The binder covers a mostly helical surface of the phage gp6-like head-tail connector protein from Alphaproteobacteria, where hydrophobic side chains lie among several charged ones. It is a 73-residue minibinder that meets this surface with its second and third helices.

Target sequence: MASFVTLTELKDALLIDHNDDDAALTLYIEAATMAVVNYLKASAEPMLEPEATVPPEVKVSVIFLVGIMWRNPDNDTESAFEQGFLPRPVTALLYPLRDPALA

Starting binder: SFFEPGKSIKERIEIMKQTKKEVPERLHIFTDMAIIFLEELLQAPKSKQQDDLNLFLKFMRFFAREIEKAANQ

Here is the predicted structure of the unmutated complex.
């Protein structure tokens, strides 16, 4: 599955110093990556190429979404993100990438 | 100054608005993201505000480091 952020990067960003949640965090990274890809549509394609450089705002968006899901495991946040209901801070970061001049 | 402990959410919003004036326009999406998050946090239940703020500040430290890395390339 595609992943814009490694587990190591995610744990460093959130200052997680244990391994107890690695499996859950990995699933959250994959879910958040797909939510961002779905939001960006065609603009995400270059970022999915082997050895592509992932833009900083994309990495930040993924980590933000993971933080929300990880703190709120009982909520339907993962399903909402997959349906395109991203938090406003995330859409503020991603909007310029979402085909801004060609839409 | 933005990351110093003990600052209120409103103080952090004002600091980020000032930061926006001082950084290049290409960074405004990041300062705007922080302002949007903090403004929404003020409307959240008070019992959740500090925990959400603490997580957000960890996130912003990571973001600052990523910007620094990009500037050094």
């Amino acid at each position: 599955m595609a992943s814009f952020v490694t587990l190591t990067e995610l744990k460093d960003a959130l200052l997680i110093d244990h391994n107890d949640d690695d499996a859950a965090l990995t699933l959250y990274i994959e879910a958040a990556t797909m939510a961002v890809v779905n939001y960006l549509k065609a603009s995400a394609e270059p970022m999915l190429e082997p050895e592509a450089t992932v833009p900083p705002e994309v990495k930040v968006s993924v980590i933000f979404l993971v933080g929300i899901m990880w703190r709120n495991p009982d909520n339907d946040t993962e399903s909402a993100f997959e349906q395109g209901f991203l938090p406003r801070p995330v859409t503020a970061l991603l909007y310029p990438l979402r085909d801004p001049a060609l839409a | 100054s933005f990351f110093e402990p003990g600052k209120s959410i409103k103080e952090r919003i004002e600091i980020m608005k000032q930061t926006k004036k001082e950084v290049p326009e290409r960074l405004h999406i990041f300062t705007d993201m922080a302002i949007i998050f903090l403004e929404e946090l003020l409307q959240a239940p008070k019992s959740k505000q500090q925990d959400d703020l603490n997580l957000f500040l960890k996130f912003m430290r990571f973001f600052a480091r990523e910007i620094e890395k990009a500037a050094n390339q």

All structures and effects on binding here are a prediction model's computed judgments, with nothing measured. Each design makes one edit to the parent sequence, meaning the best binder so far, and is compared with it.

D52E lengthens a helix 3 aspartate that forms a salt bridge with target R71. Predicted binding is essentially unchanged, and the parent sequence keeps D52. The glutamate finds no stable partner, which suggests that this bridge contributes little.

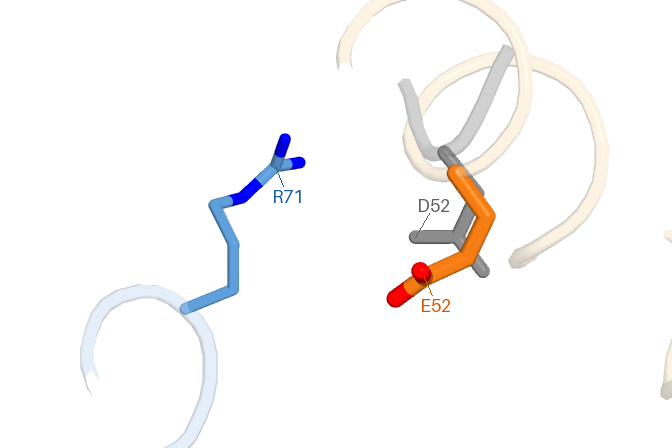
D52E beside target R71, with the old side chain in gray, the new one in orange and the target residue in blue. The close-ups each come from a single predicted structure, whose polar contacts are dashed; some don't hold up in repeat predictions, and the text doesn't count them.

E40K reverses the charge of a helix 2 glutamate that lies against target R88 and pairs with its charge. This design is less likely to bind, by the model, and E40 stays. The binder cannot be placed reliably, plausibly because attraction to the arginine has become repulsion.

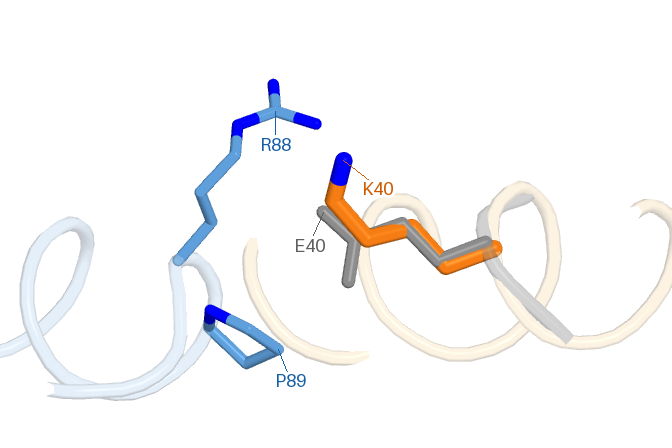
E40K laid onto the parent's pose, with target R88 and P89.

K58W puts tryptophan in place of a helix 3 lysine that rests on L15, in a target loop. The edit is predicted to weaken binding and is dropped. The model settles on no clear arrangement; the rigid indole may be too bulky beside the loop.

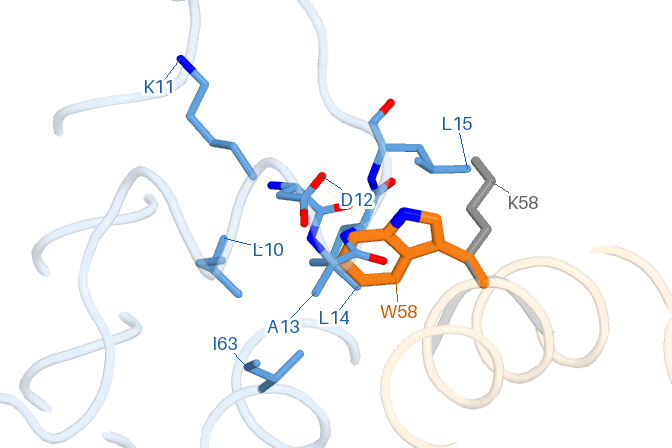
K58W laid onto the parent's pose, with target L10 through L15 and I63.

F63A removes a helix 3 ring that touches target V60. Predicted binding is greatly improved, and this design becomes the parent sequence. Alanine still reaches target V60, while binder F59 leaves that residue and joins binder K58 against target L14. Binder I29 also gains target L93. The ring probably crowds the interface, whereas a methyl group lets the helices settle.

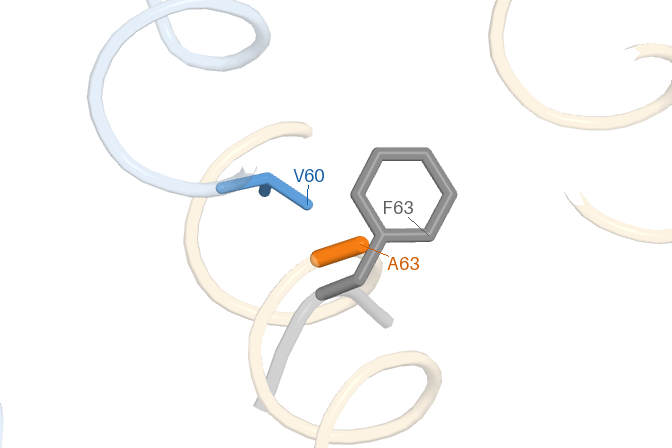
F63A with target V60.

L55F enlarges a helix 3 leucine that now leans on target R71. Binding is predicted to weaken, so L55 remains. The phenylalanine reaches target L14, G67 and R71, but binder K58 and F59 lose target L14, and binder F62 loses target K59. The ring may gain its contacts at its neighbours' expense.

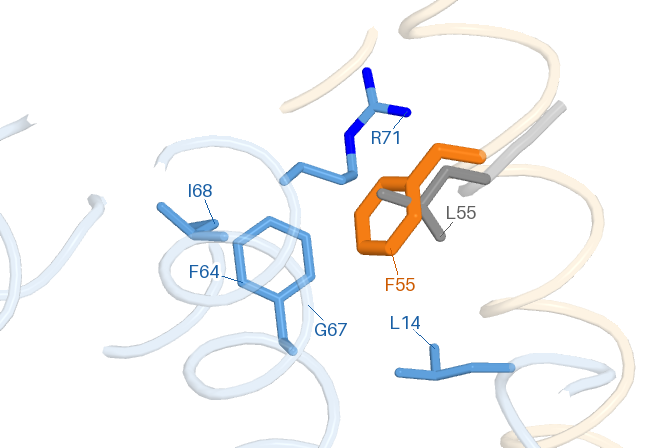
L55F among target L14, F64, G67, I68 and R71.

F56K swaps a helix 3 phenylalanine lying against target F64 for lysine. By the model, the design is far less likely to bind, and it is set aside. No dependable complex emerges, likely because a flexible, charged chain is a poor substitute for ring-to-ring packing.

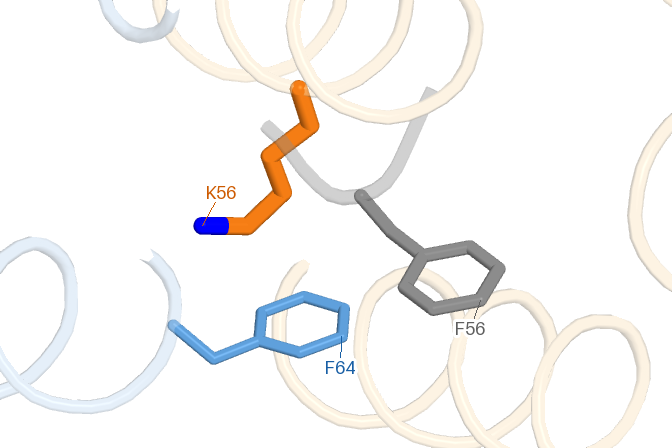
F56K with target F64.

I29P introduces proline into helix 2, where isoleucine touches target E57, L93 and P96. Predicted binding holds level, and I29 is retained. Proline keeps target L93 and P96, so those nonpolar contacts may suffice, even though a little packing is lost elsewhere.

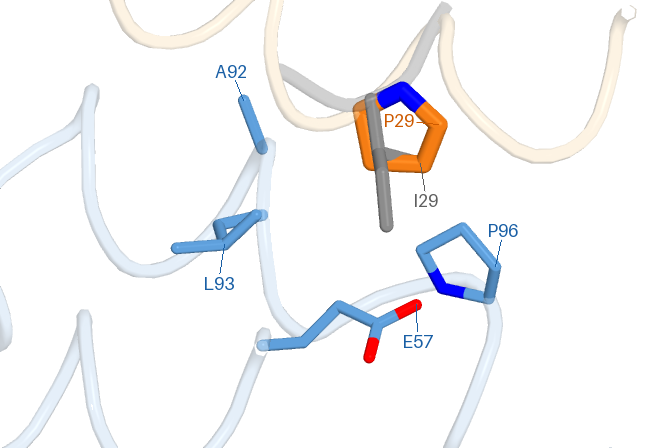
I29P with target E57, A92, L93 and P96.

F62H alters a helix 3 ring nestled among target A13, K59, V60 and I63. Predicted binding is sharply reduced, and F62 stays. Histidine holds only target A13 and I63. Being smaller and more polar, it presumably covers this largely hydrophobic patch less well.

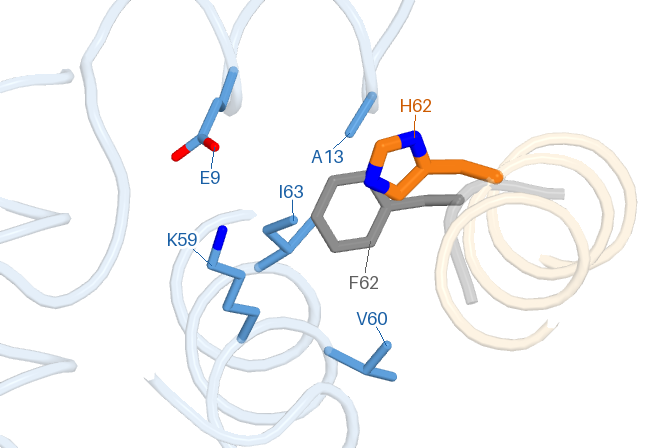
F62H with target E9, A13, K59, V60 and I63.

D51W replaces a helix 3 aspartate that only grazes target R71. The edit is predicted to weaken binding greatly and is discarded. Tryptophan does lie against the arginine, so the contacts do not explain the result. Losing a negative charge near that arginine is one possible cost.

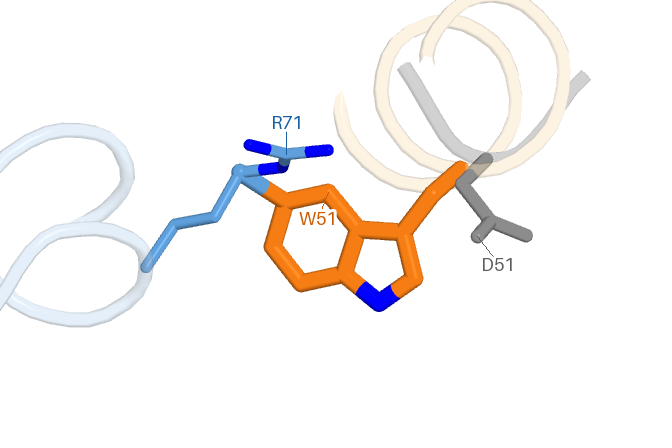
D51W with target R71.

K58G strips away the lysine side chain, which in this parent touches target L14 and L15 and hydrogen bonds to the backbone of the former. The design is about as likely to bind, by the model, and K58 is kept. Glycine merely brushes target A13. Taken with K58W, this suggests that the position tolerates losing its side chain better than gaining a bulky one.

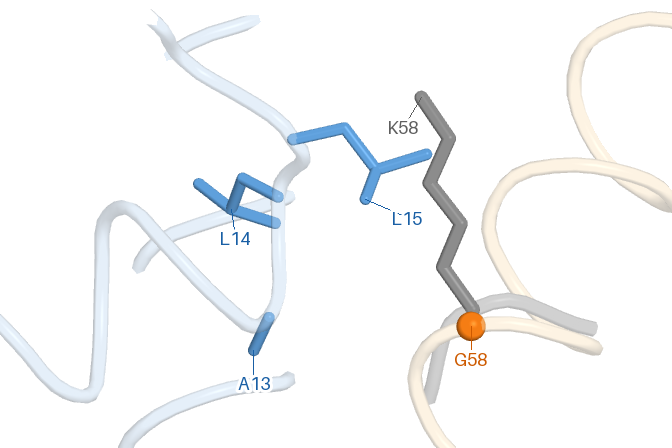
K58G with target A13, L14 and L15.

M33Y changes a helix 2 methionine that fits among target V60, P89 and L93. A large reduction in predicted binding follows, so M33 remains. The model cannot position this variant with confidence. A flexible, nonpolar chain probably suits the space better than a rigid ring bearing a hydroxyl.

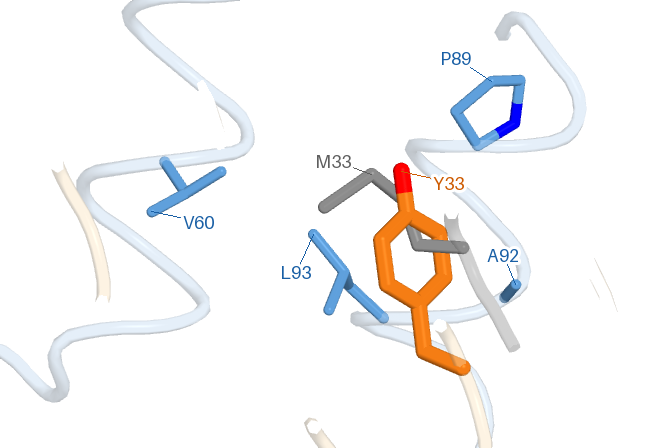
M33Y with target V60, P89, A92 and L93.

A70I adds bulk to a helix 3 alanine in contact with target P56. The model rates this design less likely to bind, and the edit is dropped. Isoleucine touches the same proline, while binder F59 and E66 gain target V60 and contacts with target L14 and K59 are lost. The branched side chain may nudge the helix out of its preferred seat.

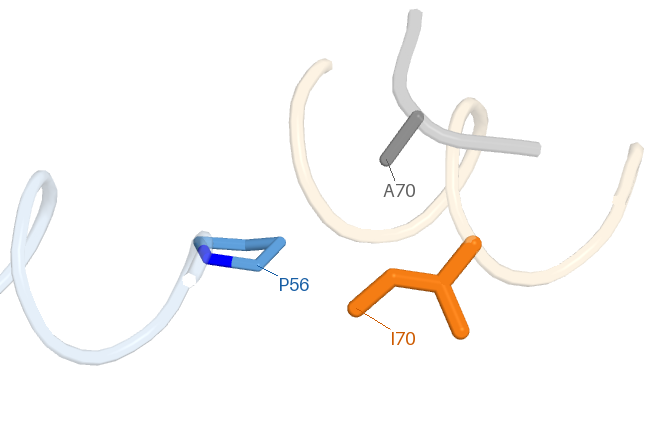
A70I beside target P56, with the old binder laid onto the new pose.

F30Y adds a hydroxyl to a helix 2 ring that meets target P56, E57 and L93. Predicted binding is about the same, leaving F30 in place. Tyrosine gives up target P56, keeps the other two and hydrogen bonds to the backbone of target E57. The gain and loss may cancel.

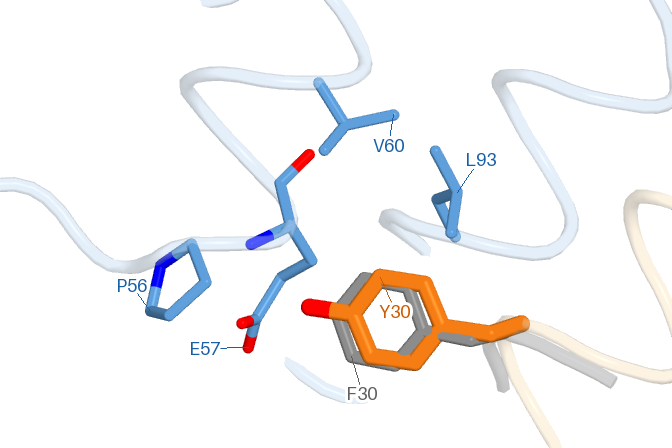
F30Y with target P56, E57, V60 and L93.

R65K exchanges one positive residue for another on helix 3, where arginine now only skims target D12 and A13. Predicted binding is reduced, and R65 stays. Lysine remains marginally in touch with target D12, and some helix 3 packing on target L14 and K59 disappears. Such faint contacts at the edited site offer no clear explanation.

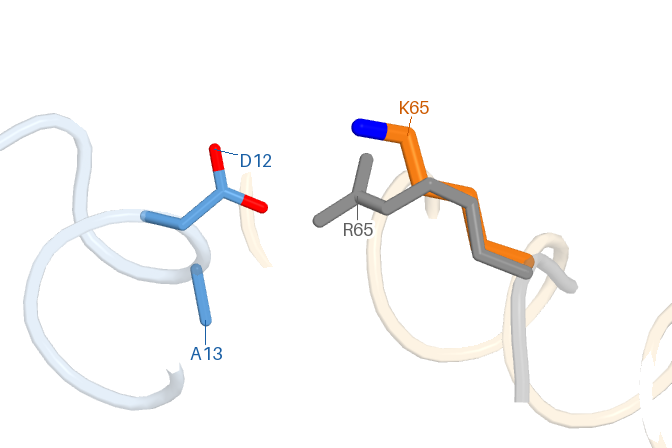
R65K with target D12 and A13.

E66D shortens a helix 3 glutamate that touches target P56 and forms a salt bridge with target K59, close to the like charge of target E9. This design is much less likely to bind, by the model, and is not carried forward. Its placement on the target is uncertain. Aspartate may fall short of the lysine while still feeling the nearby acid.

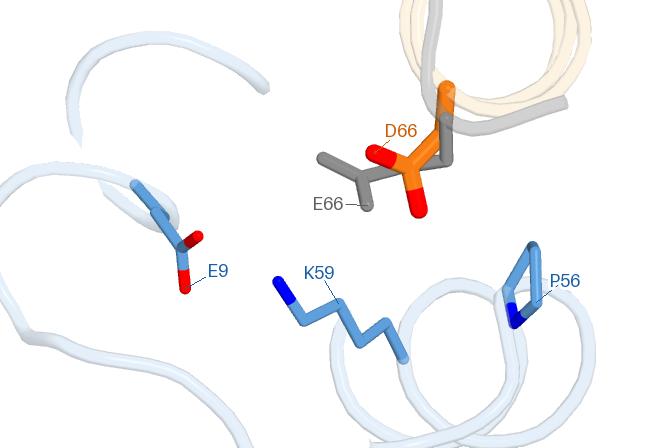
E66D with target E9, P56 and K59.

F59V trims a helix 3 phenylalanine that contacts target L14, I63 and F64. The edit is predicted to strengthen binding greatly and joins the parent sequence. Valine touches only target F64, and binder A70 leaves target P56, but binder L55 gains target G67 and I68. As with F63A, removing bulk seems to let the helix sit better.

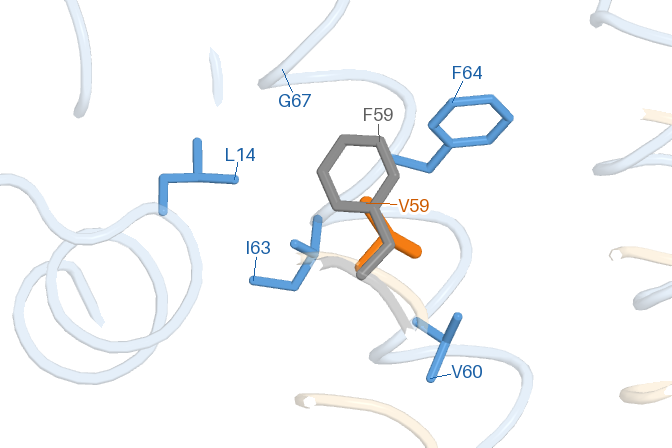
F59V with target L14, V60, I63, F64 and G67.

The best design overall is F59V/F63A, which has a confidently modelled interface and is predicted to be far more likely to bind than the start.

Final binder: SFFEPGKSIKERIEIMKQTKKEVPERLHIFTDMAIIFLEELLQAPKSKQQDDLNLFLKVMRFAAREIEKAANQ

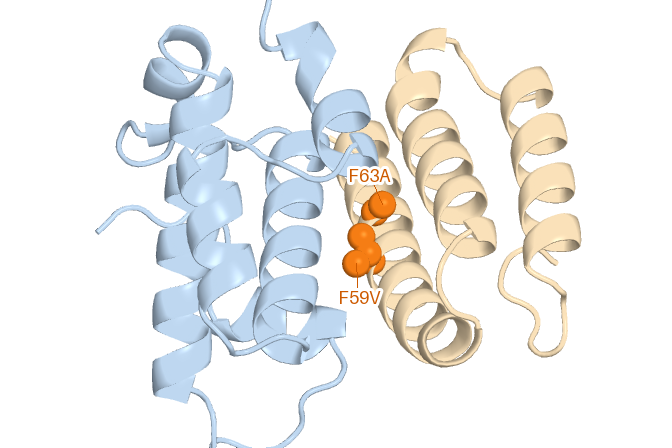
The whole final complex, with the target in pale blue, the binder in pale orange and the F59V/F63A side chains as orange spheres.

Against this target, the predictions favor a hydrophobic face with carefully sized side chains. On the binder, that means valine at 59 and alanine at 63, facing target F64 and V60. It also means phenylalanine at 56 against target F64, phenylalanine at 62 across target A13, V60 and I63, and flexible methionine at 33 beside target P89 and L93. Around this core, the model favors glutamates at binder 40 and 66, paired with target R88 and K59, and prefers binder D51 and R65 to the replacements tried.

Binder positions 29, 30, 52 and 58 allow some variation. The predictions argue against extra bulk at binder 33, 55, 58 and 70, phenylalanine at 59 or 63, polar replacements at 56 or 62, a positive charge at 40 and a shorter acid at 66.